Researcher: The target is a Barstar (barnase inhibitor) domain-containing protein from Bacillota.

Target sequence: MNVKFSFDRVAVDRRGFTLEDVYRTIKNLFAAHGFPCISDDGVLAFEDKGHGDDFAVMWDIILSLLRSDWFLDCAASCVWEDENGVEDVLSQARETRRSVRQ

Starting binder: NDQEYINALAEFFSTGEGFQEFLQFAKDELSKKEGVTQKQLINVLILANLIAQIKEENAEEEEVDIFDGEDLKIELALIKELALKLAKLKQ

Co-folded model of the target and the binder:
Amino acid sequence: MNVKFSFDRVAVDRRGFTLEDVYRTIKNLFAAHGFPCISDDGVLAFEDKGHGDDFAVMWDIILSLLRSDWFLDCAASCVWEDENGVEDVLSQARETRRSVRQ
Amino acid sequence: NDQEYINALAEFFSTGEGFQEFLQFAKDELSKKEGVTQKQLINVLILANLIAQIKEENAEEEEVDIFDGEDLKIELALIKELALKLAKLKQ
């Protein structure tokens, strides 16, 4: 299981952040739960450690980010992948939010 | 009625332990359930999170106001089923 993030530099700059600040924030959230960043080539990637609770812990982090206005403003993509496929989490979150908050 | 279930779910999800238990339970149960797609599982997680967020934003209100659109009926039904099963297991 893995999750990958990318960010819109224009949106990040508009919020008064740097990409470094955003990357550090995401990396720290995952590292606090034992998930080191495995890729940082313009896309941040984090993968499970093979522990039984990794799904719930990783999704708790992802869902907390989806509650955050700065994340929703600055994110360009959030993609989840596991043995069952690849899902565009950011698009699904934006669609669901729109449906609920009409 | 559906609104009573949504209100009860919102209260449960507003506790940190309740929400984390739901995430693991949803994965375990929906992985076994025939006809549930990966997209539907992800939507269940996102919708549950949004219910909790709306409850937190409107802590003084008695009801969580959720539009019951066609594109969320399946996911909401799955959330209700999961919450019932989880509640029975905790008895």

Modeller: Every structure and every effect on binding here is a computed prediction, not a measurement.

Researcher: Is binding lower or higher after the binder swaps F19->L and Q38->H?

Modeller: Higher, as predicted, so this design becomes the template. H38 keeps glutamine's hydrogen bond to target D82, adds one to E87 and reaches G85. Binder F19 lay against target L63, whereas L19 only grazes R67. The swaps come together, so neither earns the credit alone.

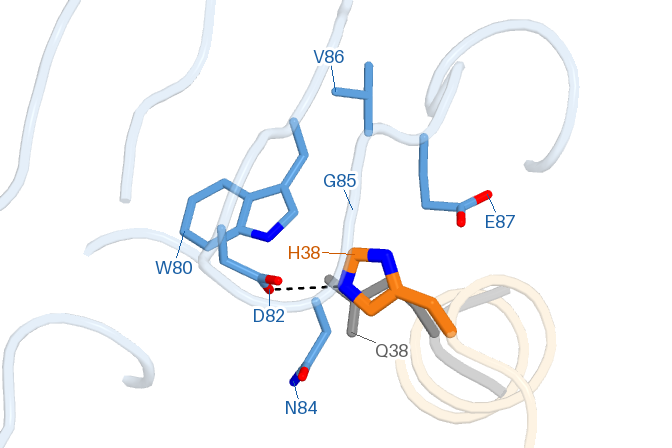
Q38->H near target D82, N84, G85 and E87, with the old side chain gray, the new one orange and target residues blue. Only one of the repeated predictions is pictured each time, with dashes for its possible hydrogen bonds; the discussion ignores those that don't recur across predictions.

Researcher: How would you characterise H38->N?

Modeller: Predicted binding is unchanged, and the template keeps H38. Asparagine still bonds to target D82 but gives up the E87 hydrogen bond and the G85 contact, which suggests those extras matter little.

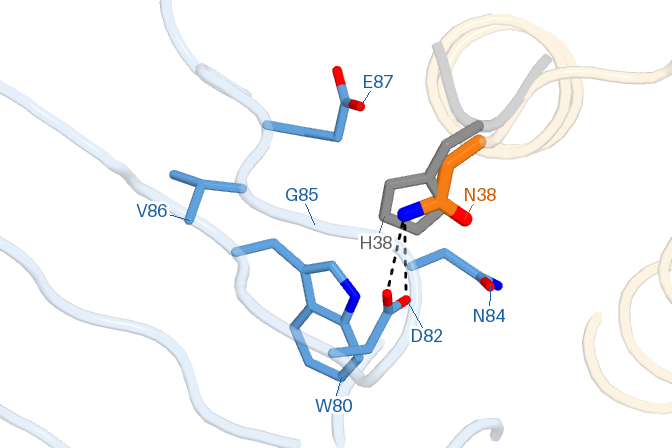
H38->N beside target D82, N84, G85 and E87.

Researcher: Does K27->H with H38->Q leave binding unchanged?

Modeller: Yes, in the prediction, so neither is kept. Histidine at binder position 27 rests against target F55 as lysine does, and glutamine at 38 preserves the hydrogen bond to target D82.

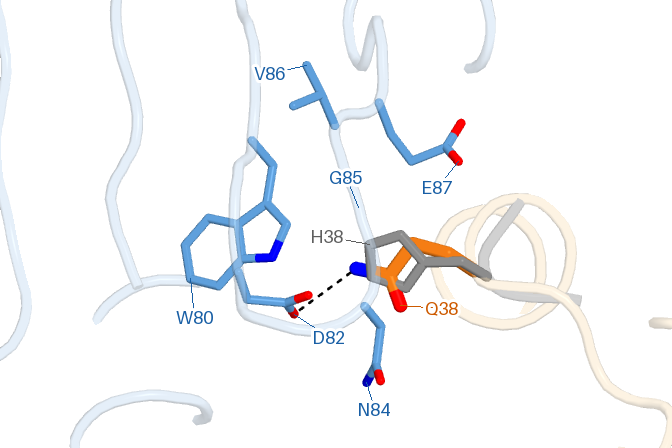
H38->Q beside target D82, N84 and E87.

Researcher: Does the L50->Y design outperform the template?

Modeller: No, it is predicted to bind worse, and L50 stays. Both side chains reach from the binder's third helix to target T96, R97 and V100, though binder I66 loses touch with V100. Tyrosine's polar hydroxyl may be awkward in a spot that suits leucine, but that is an inference.

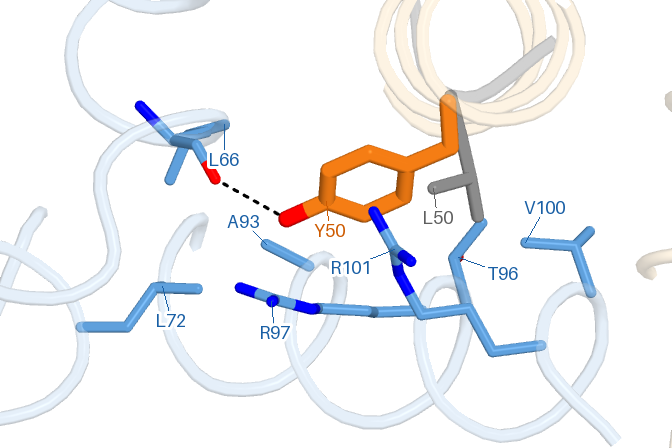
L50->Y among target T96, R97 and V100.

Researcher: Is binding lower or higher after L23->W?

Modeller: Neither; it is modelled as essentially the same, so L23 remains. Leucine, in the binder's second helix, meets target A56, W59 and L63. Tryptophan loses W59, while binder L19 and Q20 pick up target D60 and A56 respectively, perhaps compensating.

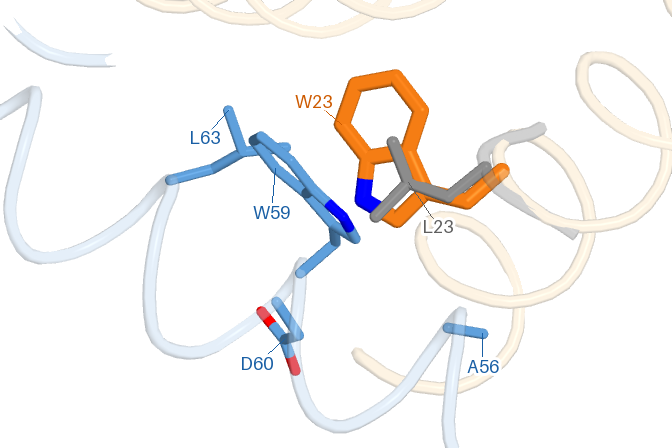
L23->W facing target A56, W59, D60 and L63.

Researcher: What is the outcome of K39->S with N49->D?

Modeller: Unchanged predicted binding, and the template stands. Binder position 39 bonds to target E87 and Q92 through its backbone, so serine can do the same. D49 loses asparagine's hydrogen bond to the backbone of target L63, but its negative charge forms a salt bridge with R67.

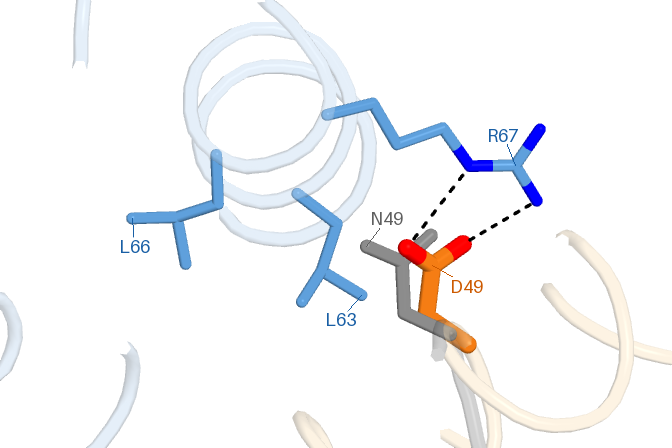
N49->D near target L63, L66 and R67.

Researcher: Does D68->V leave binding unchanged?

Modeller: No, predicted binding goes up, and V68 joins the template. Aspartate in this binder loop has no stable target contact, and valine only brushes target S99 and V100. Elsewhere, binder K39 gains a salt bridge to target E95, Q53 a hydrogen bond to target R97, and I54 a contact with target Q102. Binder E57 and I66 let go of target R101 and V100. Replacing the charge may help the loop settle differently, since valine's own contacts explain little.

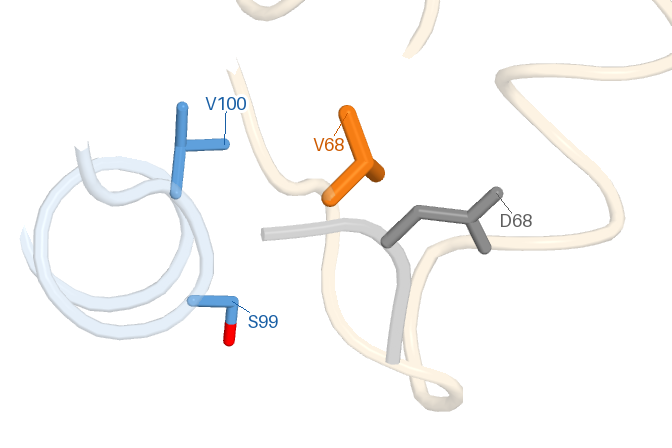
D68->V beside target S99 and V100.

Researcher: Does the design with I42->V and F67->E outperform the template?

Modeller: No, they are expected to bind alike, and neither swap is kept. The smaller V42 still reaches target W59 and E87. In the binder loop, E67 loses the ring's contacts with target R101 and Q102 but retains the main-chain hydrogen bond to R101, so the ring appears dispensable.

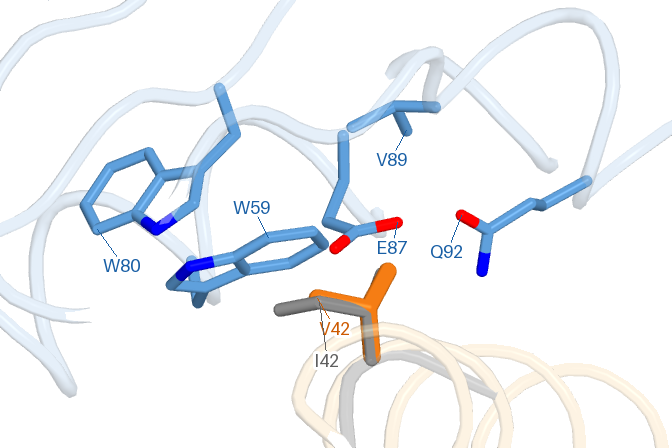
I42->V among target W59, W80, E87 and Q92.

Researcher: Is binding lower or higher after N43->S with L50->F?

Modeller: Neither, by prediction, so the template holds. S43 bonds to target Q92 as asparagine does. F50 keeps target T96 and R97, exchanging V100 for L66 and A93. A ring seems tolerable here, at least alongside S43, which hints that tyrosine's trouble is its hydroxyl.

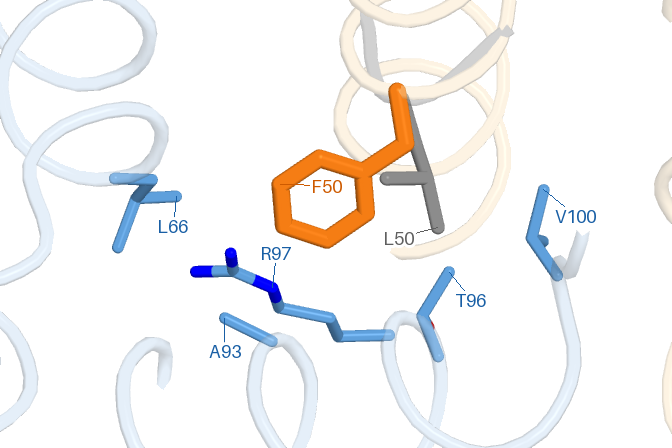
L50->F among target L66, A93, T96, R97 and V100.

Researcher: How would you characterise H38->Q alone?

Modeller: Computed binding is unchanged, and H38 stays. Glutamine holds the hydrogen bond to target D82 and drops the one to E87. Since restoring the starting residue has no clear cost, F19->L may account for the first design's gain, although the surrounding sequence now differs.

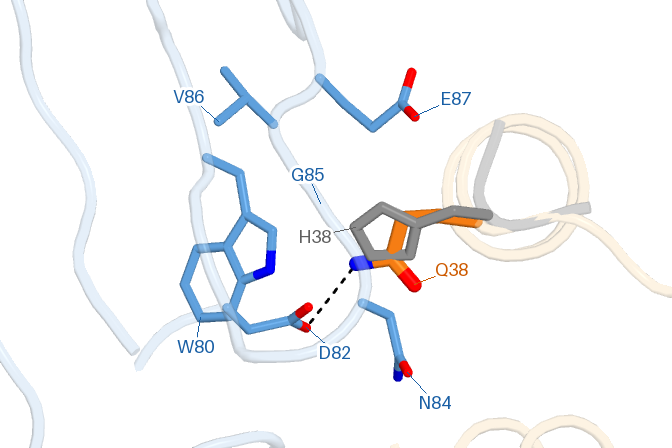
H38->Q next to target D82, N84, G85 and E87.

Researcher: Does Q53->E leave binding unchanged?

Modeller: Yes, as modelled, and Q53 remains. This third-helix position still lies against target R67, and its hydrogen bond to target R97 becomes a salt bridge. The cost of drawing charged groups out of water may cancel the added attraction.

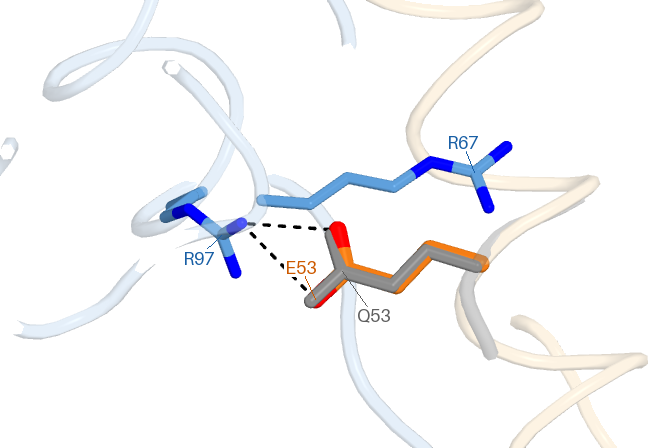
Q53->E with target R67 and R97.

Researcher: Does combining H38->N and I42->V beat the template?

Modeller: No, their predicted binding is alike, so both swaps are set aside. N38 maintains the bond to target D82, while V42 touches target W59, E87 and now Q92. Both positions seem to accept somewhat smaller residues of similar character.

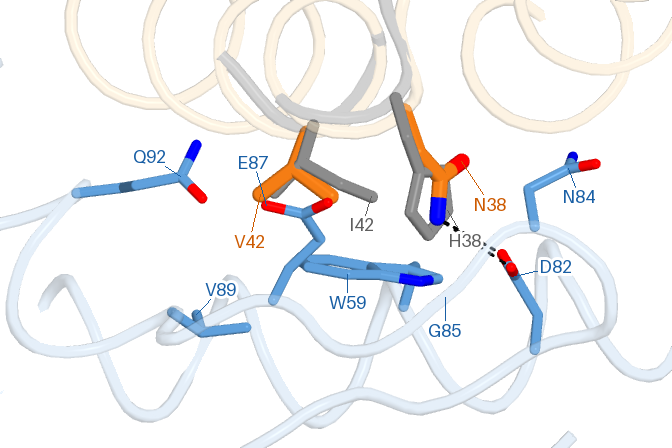
H38->N and I42->V near target W59, D82, E87 and Q92.

Researcher: Is binding lower or higher after N43->K with N49->Y?

Modeller: Far lower, in the prediction, and the template is retained. K43 touches target Q92 without asparagine's hydrogen bond. Y49 still bonds to target R67 through its side chain, but its backbone no longer does, and the bond to target L63 disappears. Binder K39 also loses its links to target E95 and, through its backbone, Q92, while binder L50 leaves target V100. The D49 design lacks the L63 bond too without suffering, so tyrosine's bulk or the lysine is a likelier cause. This pair cannot separate them.

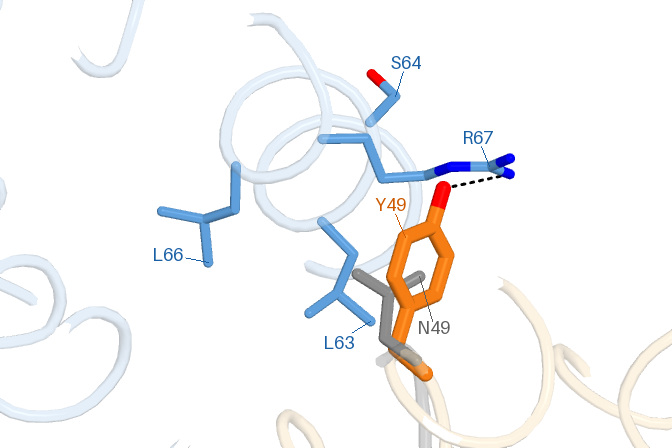
N49->Y against target L63, S64, L66 and R67.

Researcher: What is the outcome of L19->K?

Modeller: Improved predicted binding, so K19 enters the template. Leucine, in the binder's second helix, only skims target R67. Lysine forms a salt bridge with target D60, hydrogen bonds to that residue's backbone and to S64, and lies along L63. Neighbouring binder Q20 also engages target A56, V57 and D60. A long chain with a positive tip plausibly suits a nonpolar patch beside an acid, outweighing losses such as binder K39's salt bridge to target E95.

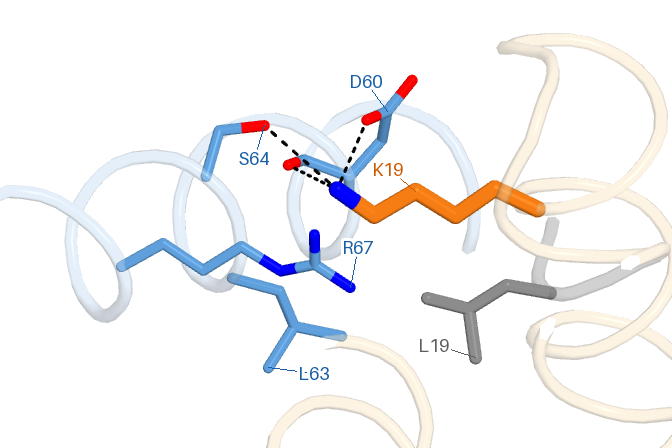
L19->K near target D60, L63, S64 and R67.

Researcher: Does H38->Q leave binding unchanged on this template?

Modeller: Yes, the prediction is about the same, and H38 is retained. Glutamine again bonds to target D82 and touches N84 and E87, as every residue tried at this position does.

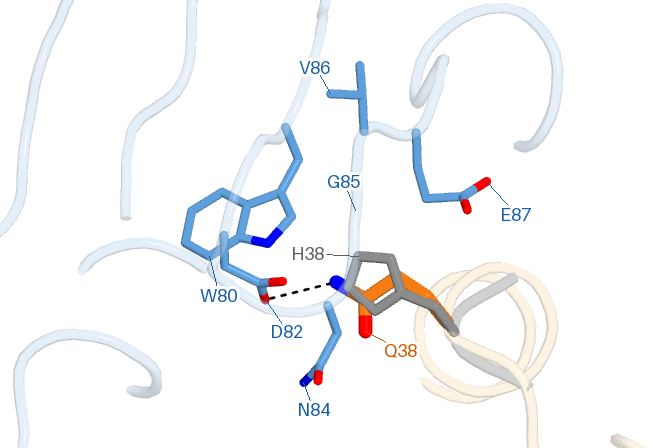
H38->Q facing target D82, N84 and E87.

Researcher: Does the L45->M design outperform the template?

Modeller: No, they are predicted to bind alike, so L45 stays. Methionine covers target F55 and W59 from the third helix just as leucine does, suggesting that either greasy chain suits these rings. Small contact gains at binder I42 and I46 accompany losses at K19 and L23.

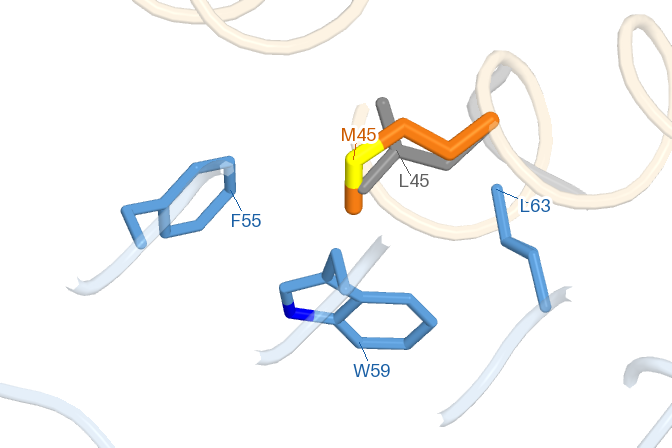
L45->M against target F55, W59 and L63.

Researcher: Is binding lower or higher after I54->V?

Modeller: Neither; computed binding is essentially the same, and I54 remains. Both residues reach target Q102 from the third helix, so isoleucine's extra carbon appears to add little.

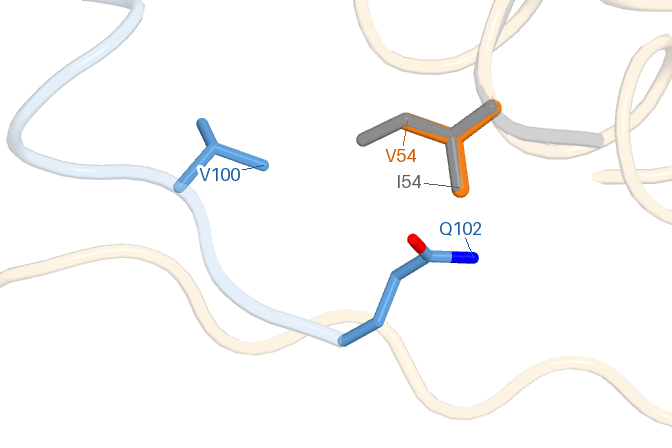
I54->V near target V100 and Q102.

Researcher: Which design is best overall?

Modeller: The one carrying F19->K, Q38->H and D68->V relative to the start. It is predicted to bind far better than the starting binder, with a confidently modelled interface.

Its sequence: NDQEYINALAEFFSTGEGKQEFLQFAKDELSKKEGVTHKQLINVLILANLIAQIKEENAEEEEVDIFVGEDLKIELALIKELALKLAKLKQ

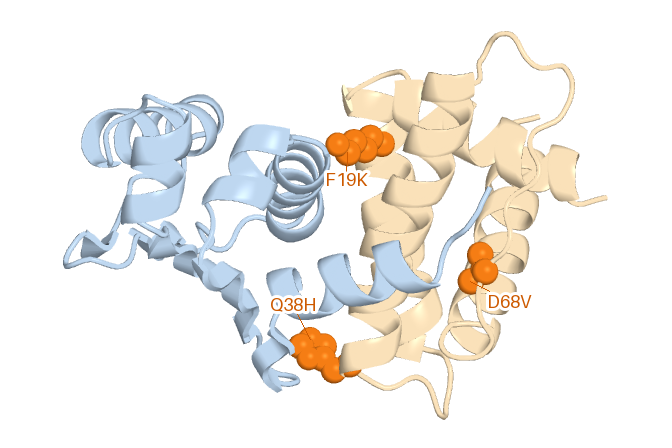
The whole final complex, with the target pale blue, the binder pale orange and the changed side chains K19, H38 and V68 as orange spheres.

Researcher: What does this target want from a binder?

Modeller: The predictions favor a nonpolar core, with binder L23, I42 and L45 around target W59, and binder I46, L47 and L50 along target T96. Around it, they favor lysine at binder position 19 facing target D60, valine over aspartate at loop position 68, and a hydrogen-bonding residue at 38 for target D82, whether histidine, glutamine or asparagine. Small polar residues suit binder positions 43 and 49, facing target Q92 and R67.

Conservative swaps at binder positions 42, 45 and 54 look neutral, and an added salt bridge does not guarantee a predicted gain. The predictions favor avoiding tyrosine at 50 and, above all, the combination of lysine at 43 with tyrosine at 49.